User: The target is a DUF6916 domain-containing protein from Paenibacillus: MTEVQAYKNAVNGKFQVLGVEPLLELELVNVEDRGVSGGYESFTLVFRGPQTPFIPQQTIVLRHADLEDEAMLVVPIGQDASGYKYEAVFNRLAQL

The starting antibody Fv, with heavy (HC) and light (LC) chains each numbered sequentially, is: VH: QVHLQQSGAELMKPGASVKISCKATGYTITNSPMEWVKQRPGHGLEWLGEINPYLDITHYNEKFKGKATFTTDTSSNTAYMQLSSLTSEDSAVYYCSRDTFLGPMDYWGQGTSVTVSS VL: DIVMTQATPSIPVTPGESVSISCRSNKSLSDDDDDTNLYWFLQRPGQSPRLLIFRVSNRYSGVPDRFSGSGSGTAFTLRISRVEAADVGIYFCLQHEGPFFTFGAGTKLELK

Modelled complex:
Amino acid sequence: MTEVQAYKNAVNGKFQVLGVEPLLELELVNVEDRGVSGGYESFTLVFRGPQTPFIPQQTIVLRHADLEDEAMLVVPIGQDASGYKYEAVFNRLAQL
Amino acid sequence: QVHLQQSGAELMKPGASVKISCKATGYTITNSPMEWVKQRPGHGLEWLGEINPYLDITHYNEKFKGKATFTTDTSSNTAYMQLSSLTSEDSAVYYCSRDTFLGPMDYWGQGTSVTVSS
Amino acid sequence: DIVMTQATPSIPVTPGESVSISCRSNKSLSDDDDDTNLYWFLQRPGQSPRLLIFRVSNRYSGVPDRFSGSGSGTAFTLRISRVEAADVGIYFCLQHEGPFFTFGAGTKLELK
């Protein structure tokens, strides 16, 4: 289980979308850490992707050089001049 | 099979408005942006703009801002473009086109001819 | 504003010949990572445009290998080896910067 601090350390890093040709990468641009409440850890990863393609809401597997591969439900949340933004929300049992 | 079916040809008077439909089959329109393109006889292609139906975000070519309006109806899987205040400059074939994973505009509608009488 | 120029409006060819179609931009084309957002389309007579080449040099599904794209910066080329009658039509280049797209004016390929 990848810790939220490892994602914070990977901000501005490139994550490869596995199983996709040609190569598709997303950039982690922010980690919104809401901490632990009610025994659950909650945080959100915000990614930036290119203008093309648009990724509809779906589960994808993301690879970063320093992290284990992680399957994430990504949800499009916006678009700007550099491309699309996506979020992946984590709500999981905390380890005390 | 992805298919984009556009509405039929329109003969219009100056000053009127027209609405062109683009019905998608073989995919859900919220999964891709939709582009709109104008082609005048003997001229090239002009990009009018795009709509992302999932995000409800629209971008217009500045030249056509106020002329063209894009909407979608997700329940019928159909995109629309309305052209307002028609002039002879609006006489053209209009295409809808879907963006895809590999690049923009990989599937095109058959085109809708709009003729504005002088 | 990016302007895409296809300087040659028409090229007459004999079947079996090879041809090159040029597309130039007024400023260097770039993407934020690894690709240049430059594309080629063919519009055959009476048909809608069809995507041939994406990101400069990649053939779209079903496009014969006698079509090839190349170029960088401000200058791009579509090469068609062994032209066939089915290759007749107008070839357009396209670029995009963010969500904004610009077509070249087109180059018509005609059989002699």
């Amino acid at each position: 289980m990848t810790e939220v601090q490892a994602y914070k350390n990977a901000v501005n890093g490139k994550f490869q979308v596995l199983g996709v040709e040609p190569l598709l990468e997303l950039e982690l641009v922010n980690v919104e850490d809401r901490g632990v409440s009610g025994g659950y850890e909650s945080f959100t990863l915000v990614f930036r992707g290119p203008q093309t393609p648009f990724i509809p809401q779906q589960t994808i597997v993301l690879r970063h050089a320093d992290l284990e591969d992680e399957a994430m439900l990504v949800v499009p949340i916006g678009q700007d001049a550099s491309g699309y933004k996506y979020e992946a929300v984590f709500n999981r049992l905390a380890q005390l | 099979q992805v298919h984009l079916q556009q509405s039929g040809a329109e003969l219009m008077k100056p000053g009127a408005s027209v609405k062109i439909s683009c019905k998608a089959t073989g995919y859900t329109i919220t999964n891709s942006p939709m582009e709109w393109v104008k082609q005048r006889p003997g001229h090239g292609l002009e990009w009018l703009g795009e709509i992302n139906p999932y995000l409800d975000i629209t971008h217009y070519n500045e030249k056509f801002k106020g002329k063209a309006t894009f909407t979608t109806d997700t329940s019928s899987n159909t995109a629309y473009m309305q052209l307002s205040s028609l002039t002879s400059e609006d006489s053209a074939v209009y295409y809808c086109s879907r963006d895809t994973f590999l690049g923009p505009m990989d599937y095109w509608g058959q085109g809708t001819s709009v003729t504005v009488s002088s | 504003d990016i302007v895409m120029t296809q300087a040659t409006p028409s090229i007459p060819v004999t079947p079996g010949e090879s041809v090159s179609i040029s597309c130039r931009s007024n400023k260097s084309l770039s993407d934020d990572d690894d690709d240049t957002n430059l594309y080629w389309f063919l519009q055959r007579p009476g048909q809608s445009p069809r995507l041939l080449i994406f990101r400069v040099s990649n053939r779209y599904s079903g496009v014969p290998d006698r079509f090839s794209g190349s170029g960088s910066g401000t200058a791009f080329t579509l090469r068609i080896s062994r032209v066939e009658a089915a290759d007749v039509g107008i070839y357009f280049c396209l670029q995009h910067e963010g969500p904004f797209f610009t077509f070249g004016a087109g180059t018509k390929l005609e059989l002699k």

Advisor: Every structure and binding effect here is an in silico prediction, not a measurement.

User: The first trial is HC Asn52Asp + LC Gly98Ala. Asn52 rests against target Phe54, and Gly98 grazes target Gln51 and Ala81. What happens?

Advisor: The variant scores far below the starting design, which remains the incumbent. No reliable binding mode emerges. A charge beside the phenylalanine ring could be costly, though either change may be responsible.

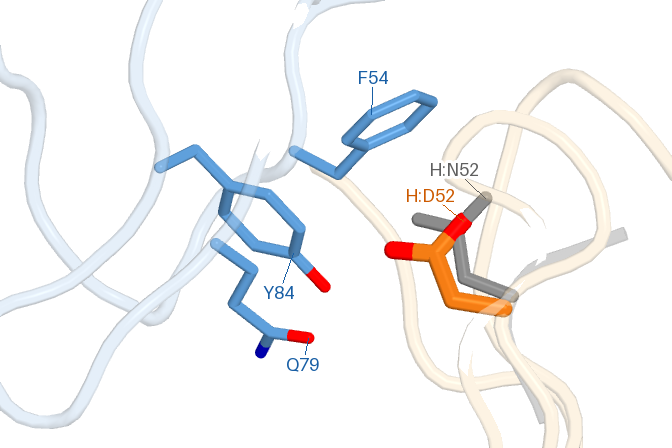
HC Asn52Asp overlaid on the earlier pose near target Phe54, Gln79 and Tyr84, with the old side chain gray, the new orange and the target blue. Throughout, dashed lines are the polar contacts of just the one model drawn; the text counts only contacts that most of the models share.

User: What about HC Asn52Tyr + HC Thr100Met? Thr100 brushes target Thr52 and Pro53.

Advisor: Predicted binding is greatly reduced, and the pose is uncertain. Both side chains grow, so crowding is plausible.

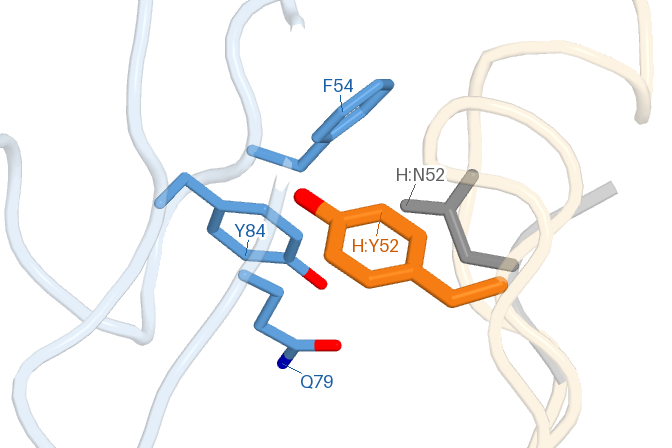
HC Asn52Tyr overlaid on the earlier pose near target Phe54, Gln79 and Tyr84.

User: And HC Asn52Phe + LC Pro99Val, where Pro99 lies against target Gln51?

Advisor: This underperforms badly in silico, with no dependable pose. An aromatic ring may not fit where asparagine does, though the proline is lost too.

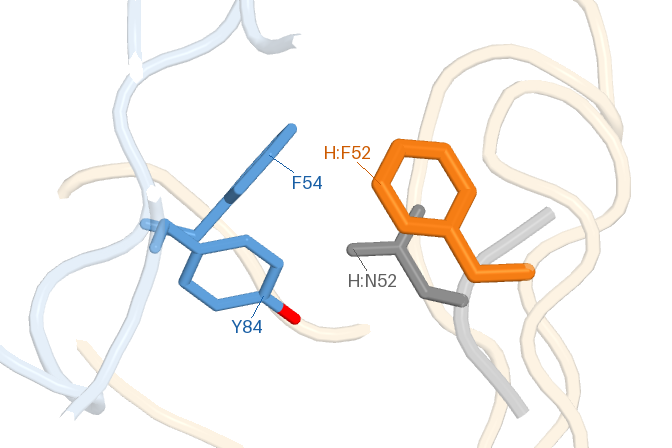
HC Asn52Phe with target Phe54 and Tyr84.

User: Next is HC Asn52Pro + HC Phe101Ser. Phe101 sits against target Val20, Leu24 and Pro53.

Advisor: The modelled interaction gets much weaker, and the binder cannot be placed reliably. Proline may distort CDR-H2, while serine offers little to that hydrophobic patch.

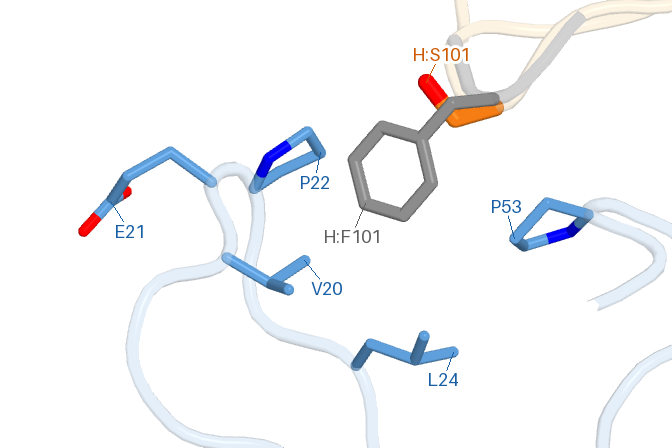
HC Phe101Ser overlaid on the earlier pose near target Val20, Pro22, Leu24 and Pro53.

User: How does HC Tyr54Gln + LC Phe54His fare? The tyrosine contacts target Phe54 and Pro76 and hydrogen-bonds to target Gln57; the LC phenylalanine meets target Pro22.

Advisor: It scores far below the incumbent, without a trustworthy pose. Both replacements are more polar and probably suit these nonpolar partners less well.

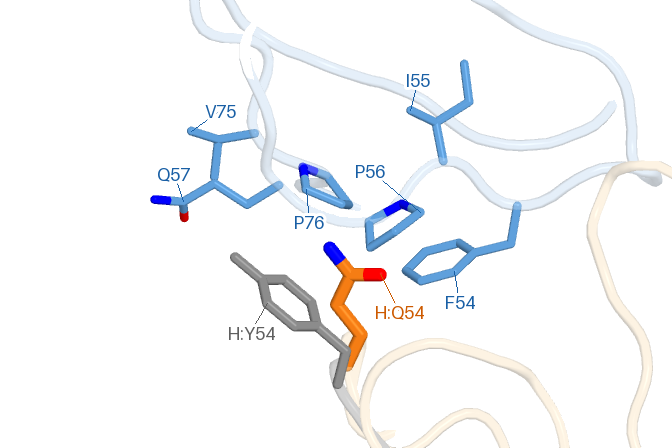
HC Tyr54Gln overlaid on the earlier pose near target Phe54, Gln57 and Pro76.

User: Consider HC Asn31Gly + HC Leu55Tyr. Asn31 touches target Pro56, and Leu55 nestles among target Phe54, Pro76, Ile77, Gly78 and Tyr84.

Advisor: The pair is computed to be strongly unfavorable, leaving the pose unresolved. Tyrosine may overfill the leucine's site, and glycine has no side chain to offer.

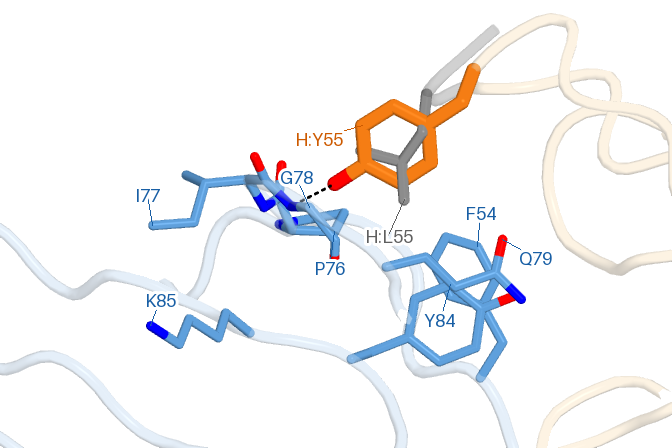
HC Leu55Tyr with target Phe54, Pro76, Ile77, Gly78 and Tyr84.

User: What of HC Gly103Pro + LC Arg55Glu? Both old residues skim target Thr52, and Arg55 also target Pro22.

Advisor: Predicted binding is essentially unchanged, so the incumbent stays. Pro103 has no consistent contact, and Glu55 only grazes target Pro22. Tolerating a charge reversal suggests that Arg55 contributes little in this design.

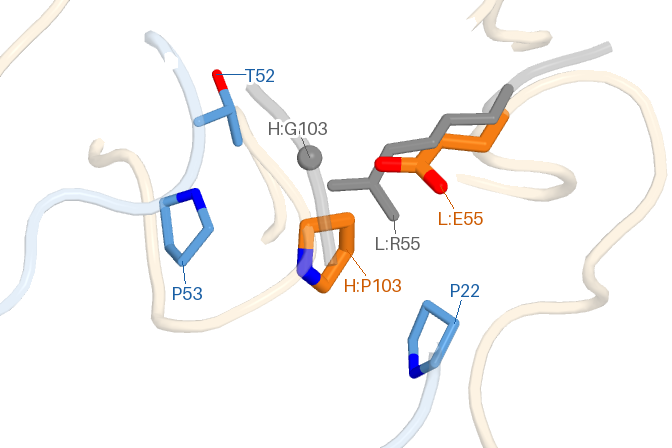
LC Arg55Glu and HC Gly103Pro with target Pro22, Thr52 and Pro53.

User: Then HC Tyr54Met + HC Gly103Thr, replacing the ring by target Phe54, Gln57 and Pro76 and the glycine by target Thr52?

Advisor: It underperforms by a wide margin, with no credible pose. Methionine lacks tyrosine's flat ring and hydroxyl, which may matter, but threonine could share the blame.

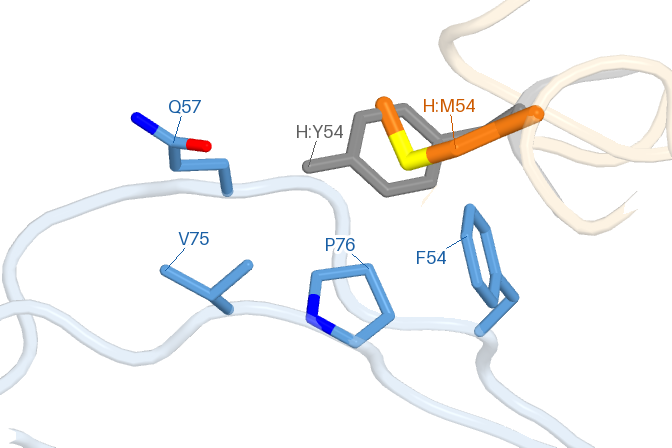
HC Tyr54Met with target Phe54, Gln57, Val75 and Pro76.

User: Now HC Asp99Gln + LC His96Arg. Asp99 has no regular target contact, and His96 brushes target Gln51 and Thr52.

Advisor: This outperforms the incumbent in silico and replaces it. Gln99 hydrogen-bonds to the backbone of target Phe54. Arg96 lies along target Gln51, hydrogen-bonding to its backbone and to target Thr52. Longer hydrogen-bond donors seem to reach this loop better, though the credit cannot be divided.

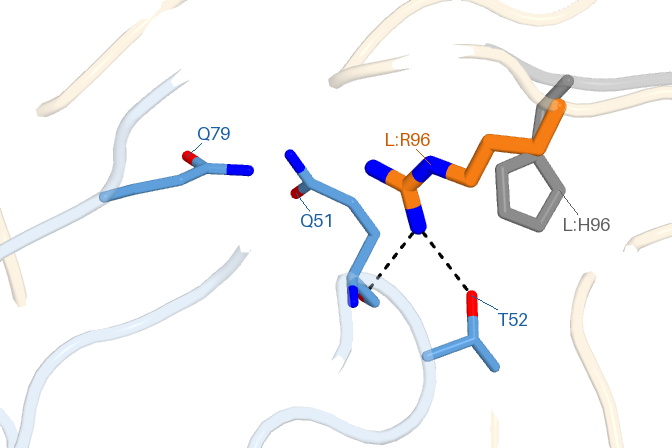
LC His96Arg with target Gln51, Thr52 and Gln79.

User: From there, LC Arg55Gly + LC Gly98Arg? Arg55 now grazes target Leu23 and Thr52, and Gly98 target Gln51 and Ala81.

Advisor: Predicted binding is sharply reduced. Gly55 loses touch, while Arg98 rests on target Ala81. The contacts explain little; CDR-L3 may need its glycine's flexibility.

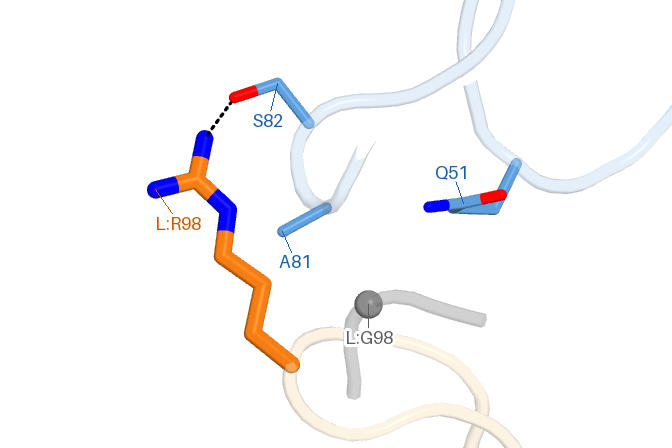
LC Gly98Arg with target Gln51, Ala81 and Ser82.

User: What about HC Gln99Arg + HC Gly103His? Gln99 bonds to the target's Phe54 backbone, and Gly103 skims target Thr52.

Advisor: The variant scores below the incumbent and binds in a different modelled pose. Arg99 forms a salt bridge with target Glu70 and a hydrogen bond to target Asp69's backbone, while His103 brushes target Glu68. These bulkier residues may not fit the original site.

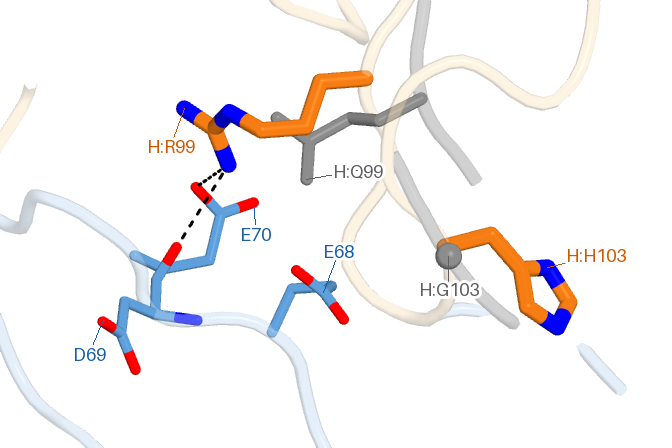
HC Gln99Arg and HC Gly103His near target Glu68, Asp69 and Glu70, with the old binder overlaid on the new pose.

User: And HC Asn52Val + LC Arg55Trp? Asn52 meets target Phe54, and Arg55 lightly touches target Leu23 and Thr52.

Advisor: The modelled interaction gets far weaker, although Val52 still meets target Phe54 and Trp55 leans on target Pro22. The contacts don't account for that. Every Asn52 replacement so far accompanies a large loss, hinting that its small, neutral amide matters, but none comes alone.

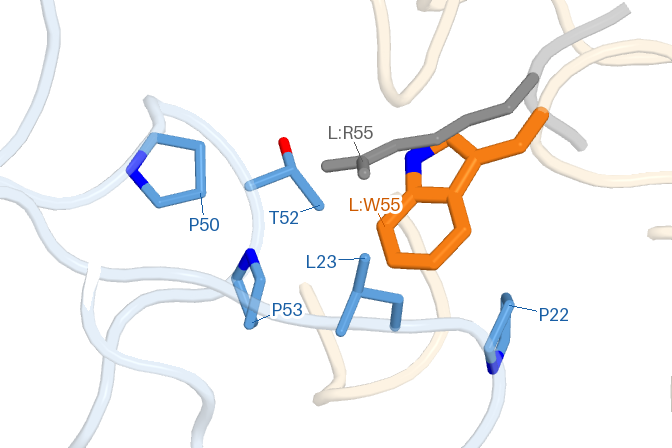
LC Arg55Trp with target Pro22, Leu23, Pro50, Thr52 and Pro53.

User: Next, HC Thr30Gln + HC Leu55Ile. Thr30 grazes target Phe54, and Leu55 bridges target Phe54, Pro76, Ile77, Gly78 and Tyr84.

Advisor: This is computed to be unfavorable. Both positions lose target Phe54, though Ile55 keeps its other partners and HC Ile57 gains target Gly78. Together with the tyrosine variant, this suggests the site prefers leucine's shape.

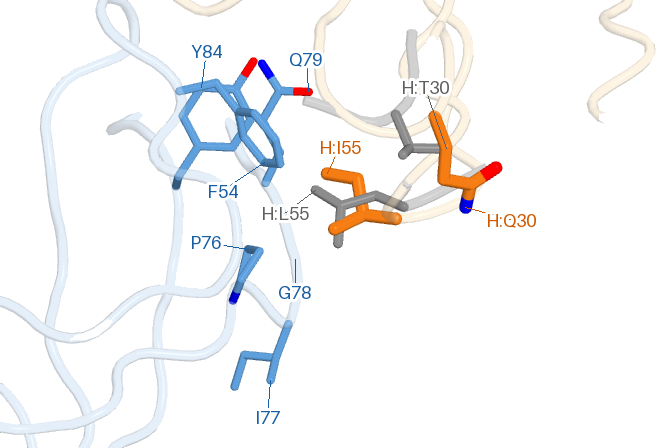
HC Leu55Ile and HC Thr30Gln with target Phe54, Pro76, Ile77, Gly78 and Tyr84.

User: How about LC Asn37Glu + LC Pro99Ile? Asn37 makes no lasting contact, and Pro99 now only brushes target Gln51, Gln79 and Ala81.

Advisor: Predicted binding is improved, and both changes enter the incumbent. Glu37 accepts a hydrogen bond from target Thr52, and Ile99 settles against target Asp80 and Ala81. Extra reach plausibly helps at either position.

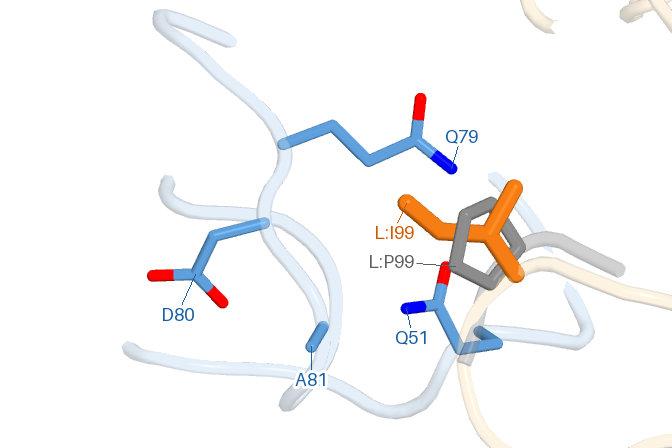
LC Pro99Ile with target Gln51, Gln79, Asp80 and Ala81.

User: What does HC Leu102Asn + LC Arg96Asn do? Leu102 skims target Glu21 and Pro22, and Arg96 hydrogen-bonds to target Gln51 and Thr52.

Advisor: It underperforms in silico, and the pose shifts. Asn102 grazes target Gln79, and Asn96 has no stable partner. Like the original histidine, asparagine is probably too short to make arginine's bonds.

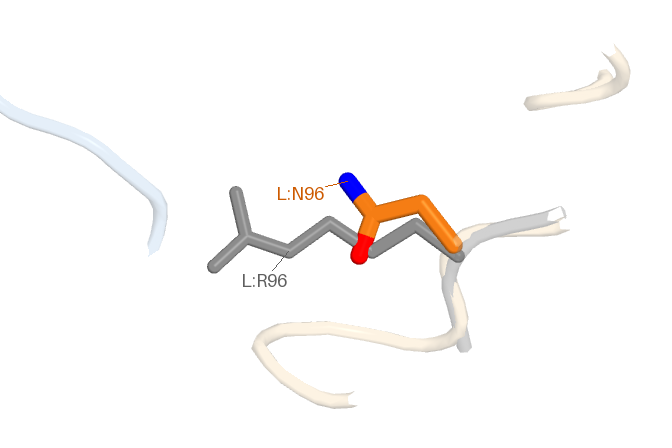
LC Arg96Asn, with the old binder overlaid on the new pose and no target residue near enough to draw.

User: And HC Tyr54His + LC Arg55Asn? Tyr54 retains target Phe54, Gln57 and Pro76, while Arg55 now hydrogen-bonds to target Thr52's backbone.

Advisor: The pair scores below the incumbent. His54 keeps the ring contacts, but both hydrogen bonds vanish, a likely cause. HC Phe101 gains target Val20, while HC Gln99 slips off target Pro53 and LC Ile99 off target Ala81.

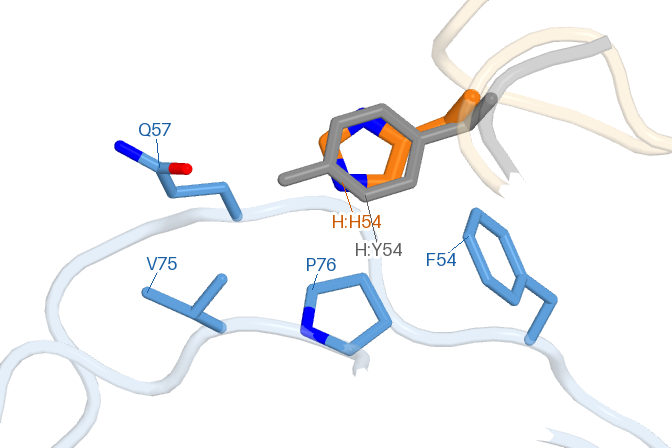
HC Tyr54His with target Phe54, Gln57, Val75 and Pro76.

User: What about HC Leu102Ile + LC Tyr60Val? Leu102 brushes target Glu21 and Pro22, and Tyr60 has no persistent contact.

Advisor: The modelled interaction gets stronger, making this the incumbent. Ile102 only grazes target Pro22, and Val60 stays clear, so the effect looks indirect, perhaps through CDR-H3 resettling. HC Phe101 trades target Leu24 for Val20 and Pro56, HC Pro104 gains target Thr52, and LC Ile99 loses target Ala81.

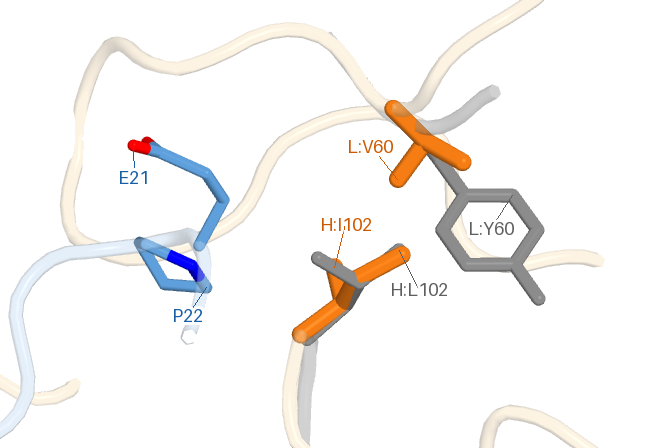
HC Leu102Ile and LC Tyr60Val with target Glu21 and Pro22.

User: Which design is best overall?

Advisor: That one, which scores far above the start and has a confidently predicted interface. It carries HC Asp99Gln + HC Leu102Ile + LC Asn37Glu + LC Tyr60Val + LC His96Arg + LC Pro99Ile: VH: QVHLQQSGAELMKPGASVKISCKATGYTITNSPMEWVKQRPGHGLEWLGEINPYLDITHYNEKFKGKATFTTDTSSNTAYMQLSSLTSEDSAVYYCSRQTFIGPMDYWGQGTSVTVSS VL: DIVMTQATPSIPVTPGESVSISCRSNKSLSDDDDDTELYWFLQRPGQSPRLLIFRVSNRVSGVPDRFSGSGSGTAFTLRISRVEAADVGIYFCLQREGIFFTFGAGTKLELK

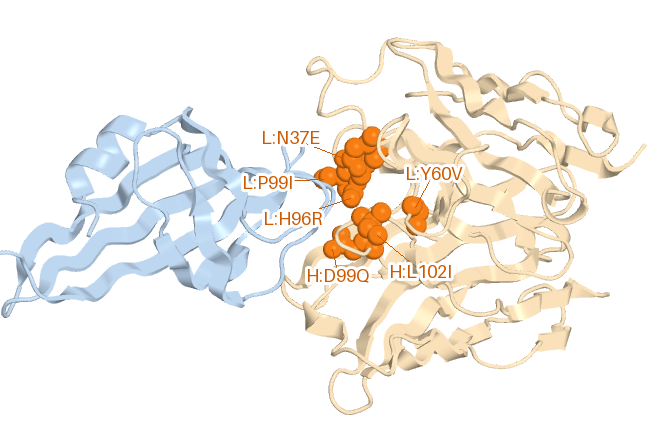
The final complex, with the target pale blue, the binder pale orange and side chains that differ from the start as orange spheres.

User: So what does this target want?

Advisor: The predictions favor a close fit around target Phe54 and Pro76: a small amide at HC Asn52, a hydrogen-bonding aromatic at HC Tyr54 and leucine at HC 55. HC Phe101 covers target Val20, Pro53 and Pro56, and LC Phe54 covers target Pro22.

They also favor long polar side chains reaching the target's loop from Gln51 to Phe54, namely HC Gln99 and LC Glu37, Arg55 and Arg96. Branched hydrophobic residues appear to suit HC 102 and LC Ile99.

Avoid reshaping those CDR-H2 residues, shortening LC Arg96, replacing LC Gly98 or enlarging HC 99 and 103 together. Because all changes come in pairs, each single-position preference remains an inference.